Scientist: The site on RaiA, a ribosome-associated translation inhibitor from a Candidatus Woesearchaeota archaeon, is mostly helical and rich in charged and amide side chains, with a few hydrophobic ones between them. How does an 88-residue minibinder grip such a polar surface?

The target is: MAKEIPDQEIIQFIGLKELEPMEQETVQRLTTENYTKIKRDLKNITSLKVHVKTYKKEGEQKKFSLHVQAIYPGGTIESNRSHDFELPRAIHKAFNDIKEQIHHKLHTDTNREKAYE

The starting binder is: SKAKMEKFVRVMKMRLEEAKGNEEYFLILANLLRNVIKDLRRERKRKGKLSKDTMAYLRSLEAIYAKAVKVAMELFGVDLDAHLDANQ

Predicted starting complex, target first:
């Protein structure tokens, strides 16, 4: 019996309560869209955590910081350097970072094993 | 603000309709909607009442959620409240 983890339970959001409802909707929608693509490349993901932090100084534009962690049987991939004053851009930066690491890791791991054996 | 509330109502209607083809996304959106409703109900209880605009907002969201409950059962065979309670 393989317990299927519903995608809803795989994706976990942290820090959403400090966001306005429309911002929460944006995070959830863009995360779900990117998760679909990541799931195709990174088989059997068991956890995708999306942590949104907001920074706001008095009288200034709010800034968003995204930390994304994907856990799968082969390890963990993280993005923790993505920030932007526009929330959609911060989200896209974080997920592009994840996608780049997935592709690089699979290619690099294969080459390293051959080179060291 | 009233404009932000009206926008969220409009967006949630549109996004839930779009999500009918994707059970996982539908449930994530429904959870967001339910949490906003719970926050408003908690505020109403704490303050004794909401402004007329906020009350109308709450009622609109409750109507959308009631439809989402029916859609979840009809399309996905999911008891929405039970499902969201289990994943809290």
């Amino acid at each position: 019996m393989a317990k299927e983890i519903p995608d809803q339970e795989i994706i976990q959001f942290i820090g959403l309560k400090e966001l306005e409802p429309m911002e929460q909707e944006t995070v959830q929608r863009l995360t779900t869209e990117n998760y679909t693509k990541i799931k195709r490349d990174l088989k059997n993901i068991t956890s995708l955590k999306v942590h949104v932090k907001t920074y706001k100084k008095e009288g200034e534009q709010k800034k968003f910081s995204l930390h994304v962690q994907a856990i799968y049987p082969g390890g963990t991939i993280e993005s923790n350097r993505s920030h932007d004053f526009e929330l959609p851009r911060a989200i896209h930066k974080a997920f592009n970072d994840i996608k780049e690491q997935i592709h690089h890791k699979l290619h690099t791991d294969t080459n390293r094993e051959k080179a060291y054996e | 603000s009233k404009a932000k509330m009206e926008k969220f109502v409009r967006v949630m209607k549109m996004r839930l309709e779009e999500a009918k083809g994707n059970e996982e996304y539908f449930l994530i959106l429904a959870n967001l909607l339910r949490n906003v409703i719970k926050d408003l109900r908690r505020e109403r209880k704490r303050k004794g009442k909401l402004s007329k605009d906020t009350m109308a907002y709450l009622r609109s969201l409750e109507a959308i959620y009631a439809k989402a409950v029916k859609v979840a059962m009809e399309l996905f065979g999911v008891d929405l409240d039970a499902h969201l309670d289990a994943n809290q």

Colleague: Its first two helices supply most of the contacts. Every structure and outcome we discuss is computed, and none is measured.

Scientist: The binder's K4, in helix 1, forms a salt bridge with the target's E20. What's the verdict on K to H at position 4?

Colleague: Unfavourable, with weaker predicted binding. The variant has no reliable placement. Shorter and mostly neutral, histidine probably cannot sustain the bridge.

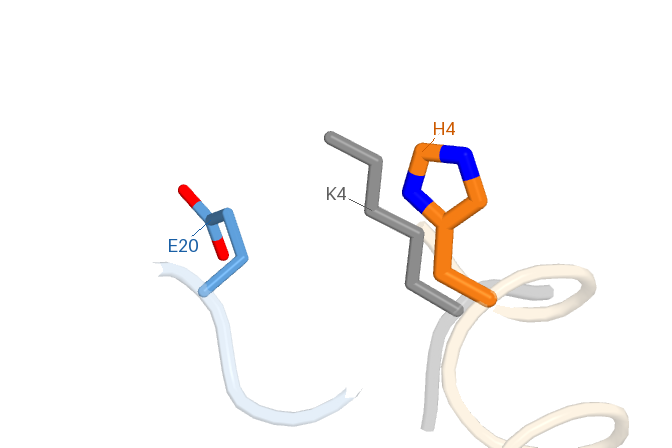
K to H at position 4 near the target's E20, with the old side chain gray, the new orange and target residues blue. Throughout, dashed lines are the polar contacts of just the one model drawn; a bond that most other predictions lack is treated as absent in the text.

Scientist: Would you expect K to Y at position 4, replacing that same bridging lysine, to help?

Colleague: No, predicted engagement seems unaffected. Tyrosine lies against the target's M22 and hydrogen-bonds to its backbone, perhaps offsetting the lost bridge. The lysine stays.

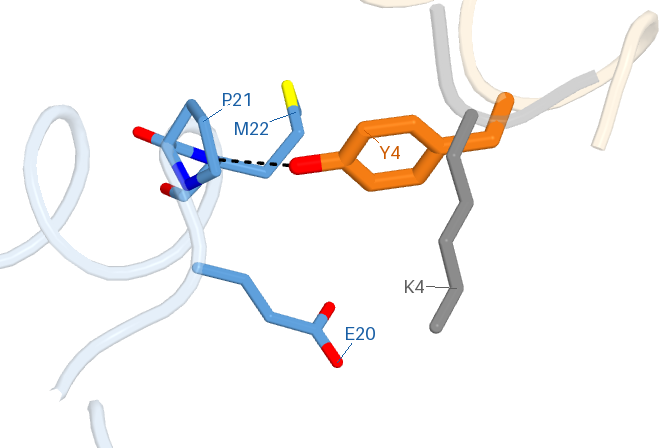
K to Y at position 4, with the target's E20, P21 and M22.

Scientist: Next come K to A at position 7, which grazes the target's M22, and E to K at position 23, which has no lasting contact. Does the variant or the parent sequence bind more tightly?

Colleague: The variant is predicted to, so both changes carry forward. The contacts are essentially unchanged and don't explain the gain.

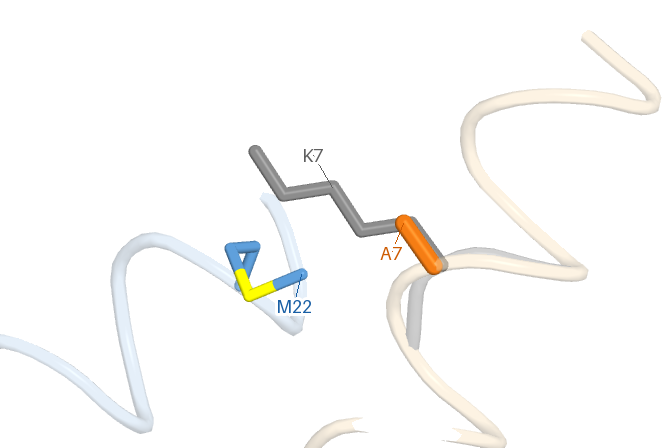
K to A at position 7, with the target's M22.

Scientist: The binder's R15 bridges to the target's E25 and lies against R29, despite their like charges. Its I28 touches the target's F13 and Q28. Could you tell me whether R to N at position 15, K to N at 23 and I to T at 28 hurt?

Colleague: Yes, they are predicted to hurt badly, and no dependable complex emerges. Losing both a salt bridge and hydrophobic bulk may be responsible.

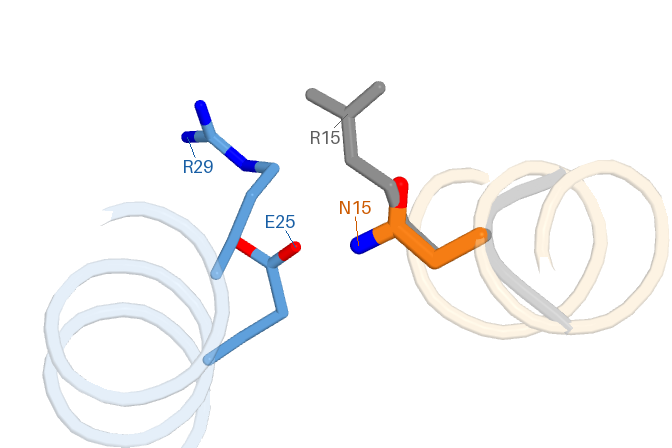
R to N at position 15, overlaid on the parent's pose, with the target's E25 and R29.

Scientist: Would K to W at position 4, again replacing the partner of the target's E20, compromise the hold?

Colleague: Yes, severely, in the prediction. Tryptophan rests on the target's E20 and P21, but apparently offers neither lysine's bridge nor tyrosine's backbone hydrogen bond.

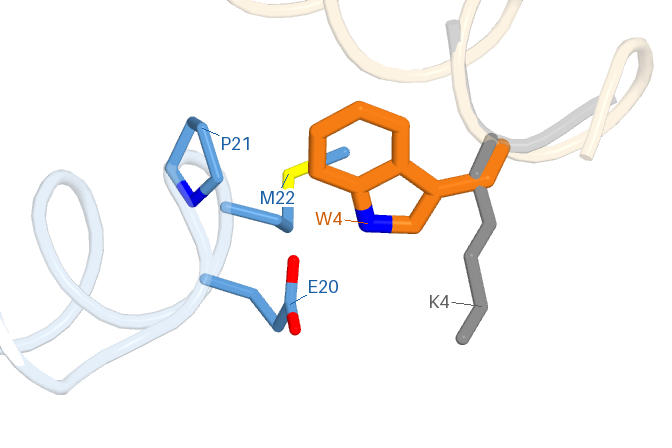
K to W at position 4, with the target's E20, P21 and M22.

Scientist: The binder's F8 covers the target's P21 and M22. What's the verdict on F to I at position 8 with R to V at 15, the partner of the target's E25?

Colleague: Strongly unfavourable for predicted binding, with the placement uncertain. An aromatic face and a charge pair vanish together, so either could matter.

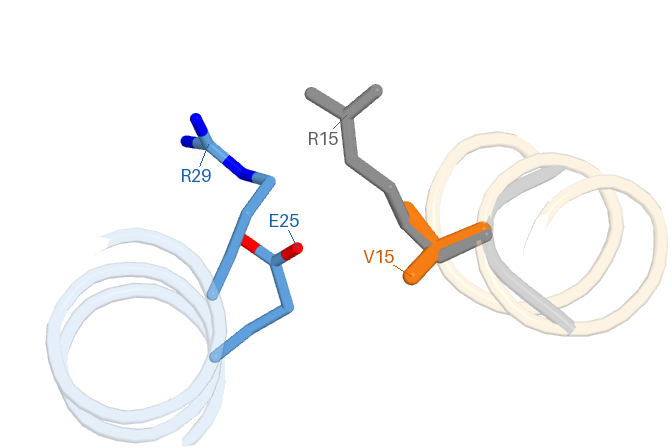
R to V at position 15, overlaid on the parent's pose, with the target's E25 and R29.

Scientist: The binder's L32 contacts the target's Q24, E25 and Q28, its V36 touches P21, and its H83 hydrogen-bonds to Q8. Would you expect L to H at position 32, V to M at 36 and H to Q at 83 to help?

Colleague: No, they should greatly hinder modelled engagement, and no credible arrangement appears. Reshaping neighbouring hydrophobic residues may spoil helix 2's fit.

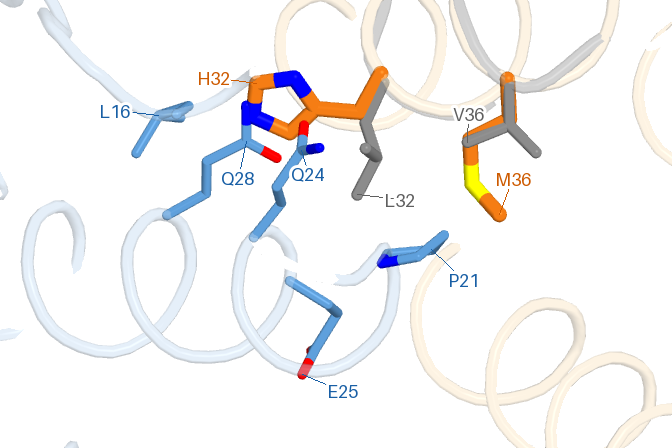
L to H at position 32 and V to M at 36, overlaid on the parent's pose, with the target's P21, Q24, E25 and Q28.

Scientist: Try A to V at position 7, where alanine skims the target's M22. Which binds more tightly, variant or parent?

Colleague: Neither; their predictions look equivalent. Valine meets that methionine more fully, but the contact seems peripheral. Alanine stays.

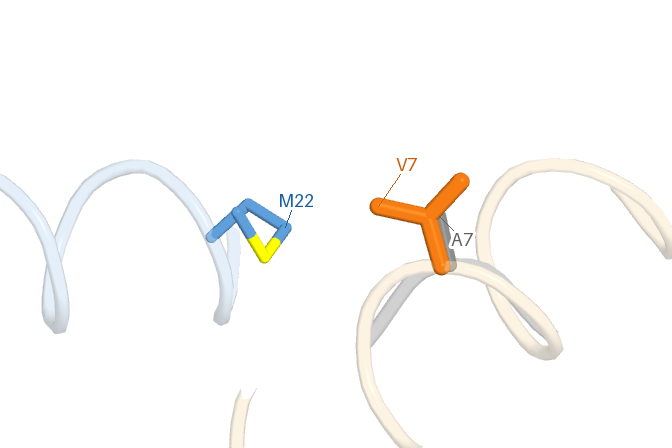
A to V at position 7, with the target's M22.

Scientist: The binder's E24 touches the target's D7, Q8 and Y35, and shares D7's negative charge. Is E to L at position 24 likely to hurt?

Colleague: No, it should help predicted binding, and it joins the parent sequence. Leucine keeps those neighbours and adds the target's T32, while the binder's Y25 gains a hydrogen bond to the target's E25. Relieving repulsion while keeping a carbon surface is the likely benefit.

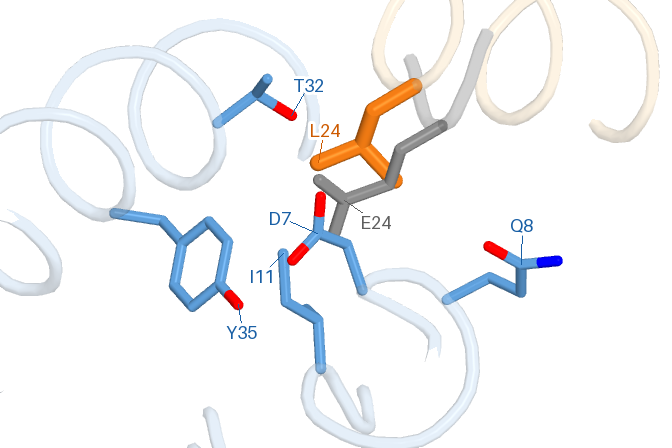
E to L at position 24, with the target's D7, Q8, I11, T32 and Y35.

Scientist: Would F to S at position 8, N to L at 22 and L to N at 32 compromise the hold? The asparagine brushes the target's T32, and the other two contact its P21-to-Q28 stretch.

Colleague: Yes, the predicted hold weakens sharply, leaving no trustworthy structure. Small polar replacements at 8 and 32 probably remove too much hydrophobic contact.

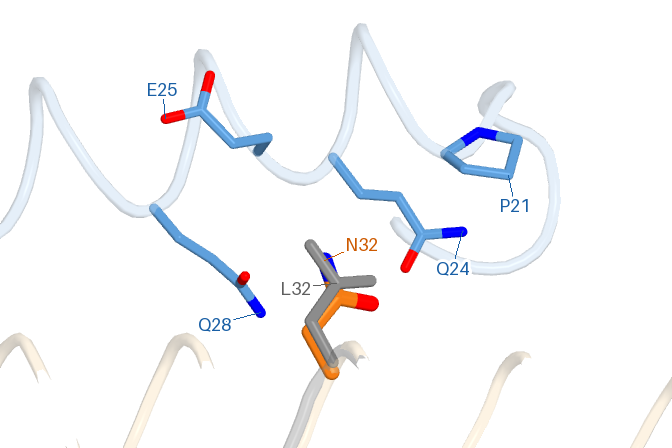
L to N at position 32, overlaid on the parent's pose, with the target's P21, Q24, E25 and Q28.

Scientist: What's the verdict on K to E at position 70, a helix 3 residue without stable target contact?

Colleague: Neutral. Predicted binding is unchanged, and the change is dropped. Glutamate also stays clear, so charge there seems unimportant.

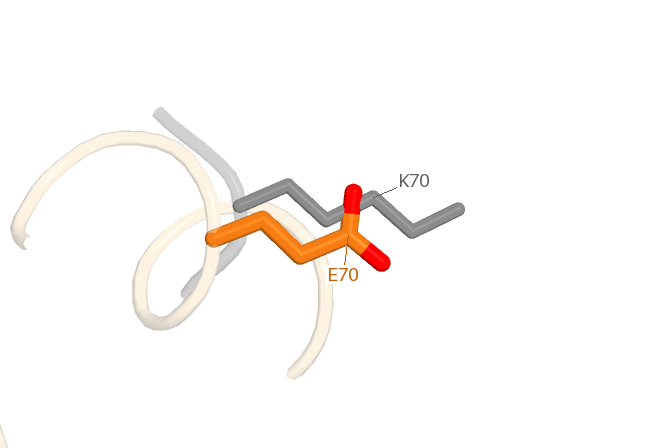
K to E at position 70, with no target residue close enough to draw.

Scientist: Would you expect R to K at position 42 and A to E at 63, both off the interface, to help?

Colleague: No, computed engagement seems unaffected, so neither is kept. Both remain out of contact, and the binder's L32 loses the target's Q28 at no evident cost.

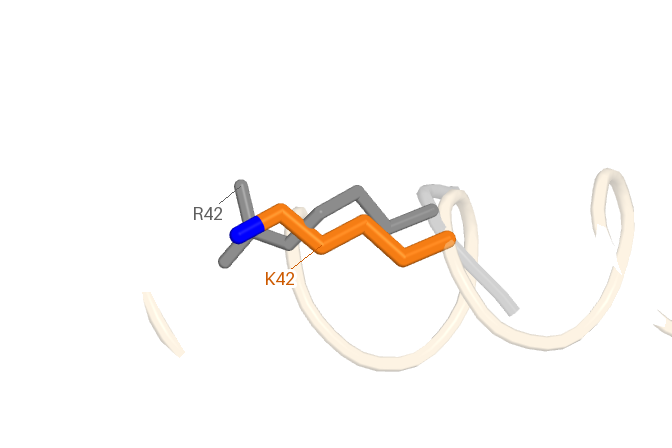
R to K at position 42, with no target residue close enough to draw.

Scientist: Take I to L at position 28, which rests on the target's Q28, with R to K at 41 and A to K at 56, both off the interface. Does variant or parent bind more tightly?

Colleague: The variant, by prediction, and all three carry forward. The binder's L28 touches the target's F13 and Q28, although its L32 loses Q28. Leucine may fit better, but no trial separates it from the lysines.

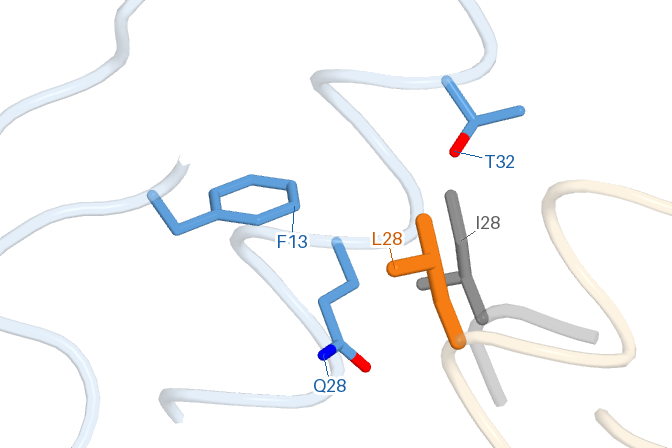
I to L at position 28, with the target's F13, Q28 and T32.

Scientist: Are F to G at position 8, L to S at 29 and L to T at 32 likely to hurt? The originals respectively cover the target's P21 and M22, graze E25 and Q28, and contact Q24 and E25.

Colleague: Yes, predicted binding suffers greatly. Threonine hydrogen-bonds to the target's Q28, but glycine hardly reaches P21 and serine makes no lasting contact. The binder shifts, bringing its M14 against the target and breaking its K4 and R15 salt bridges. The lost bulk probably kept it aligned.

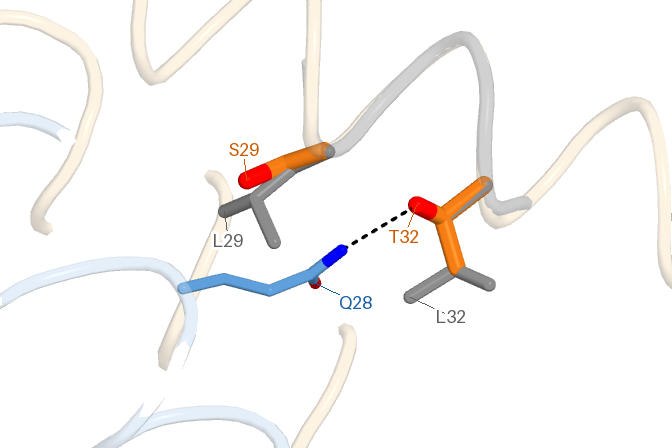
L to T at position 32 and L to S at 29, with the parent overlaid on the new pose, near the target's Q28.

Scientist: With those same original contacts, would F to L at position 8, L to Q at 29 and L to W at 32 compromise the hold?

Colleague: Yes, the modelled hold is far weaker, without a convincing placement. Leucine may cover too little, or tryptophan may crowd the interface.

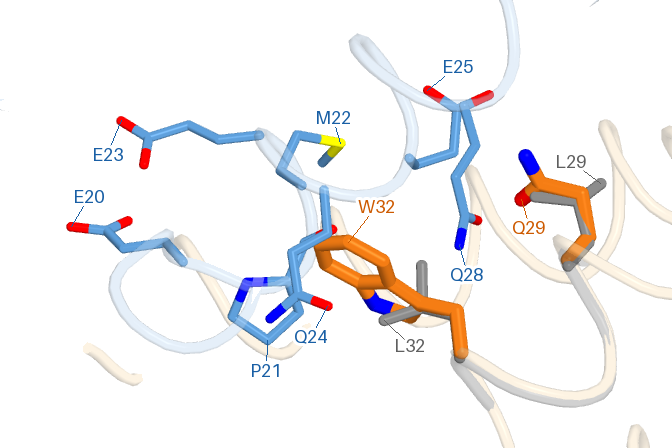
L to W at position 32 and L to Q at 29, overlaid on the parent's pose, with the target's E20 through E25 and Q28.

Scientist: The binder's Y25 hydrogen-bonds to the target's E25 and lies against R29 and T32. What's the verdict on Y to F at position 25?

Colleague: Neutral for predicted binding, so tyrosine stays. Phenylalanine loses the hydrogen bond, keeps the other contacts and adds the target's Q28. The hydroxyl seems dispensable.

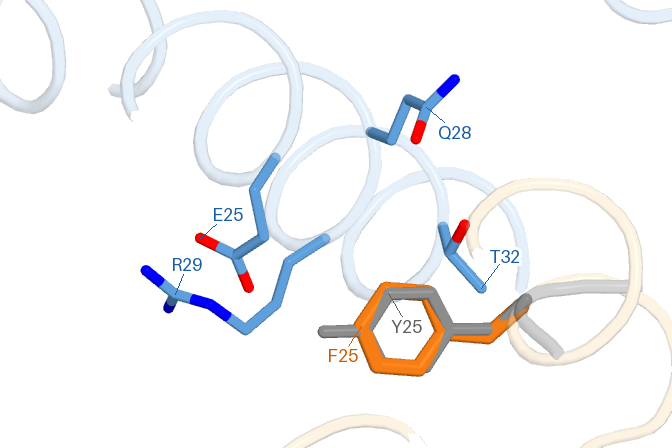
Y to F at position 25, with the target's E25, Q28, R29 and T32.

Scientist: Would you expect F to H at position 8, over the target's P21 and M22, to help?

Colleague: No, it should greatly hinder predicted engagement. Histidine touches both, but its smaller, polar ring probably suits them poorly. The binder's L24 gains the target's I11, while its V11 and L28 lose the target's E25 and Q28.

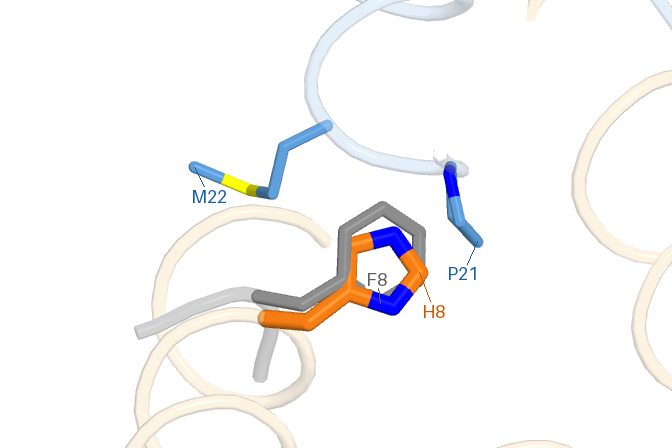
F to H at position 8, with the target's P21 and M22.

Scientist: Which design is best overall?

Colleague: The one carrying A7, K23, L24, L28, K41 and K56. It is predicted to bind far better than the start, with a confidently modelled interface.

Its sequence is: SKAKMEAFVRVMKMRLEEAKGNKLYFLLLANLLRNVIKDLKRERKRKGKLSKDTMKYLRSLEAIYAKAVKVAMELFGVDLDAHLDANQ

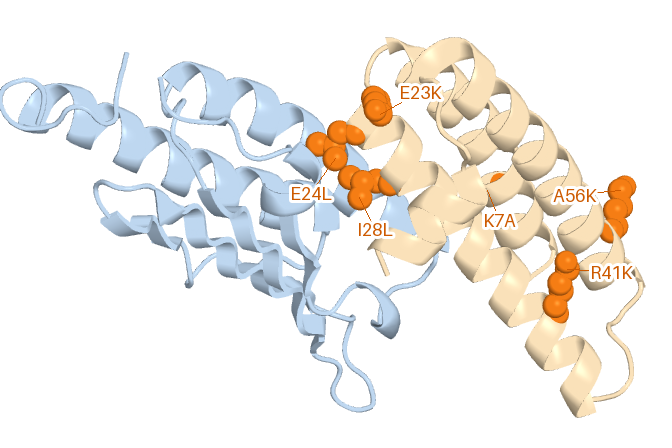
The final complex, target pale blue and binder pale orange, with side chains that differ from the start as orange spheres.

Scientist: So what does this target want?

Colleague: The predictions favor phenylalanine at binder position 8 over the target's P21 and M22, and leucine rather than an acid at 24 beside its D7. Position 4 suits lysine, bridging to the target's E20, or tyrosine, and either phenylalanine or tyrosine serves at 25.

They also favor keeping the binder's R15 paired with the target's E25, and its L28, L32 and V36 as hydrophobic support, although those positions change only in combinations. The binder's V11 adds contact but goes untested. Avoid histidine or tryptophan at 4, a polar ring at 8, and shrinking several hydrophobic contacts at once.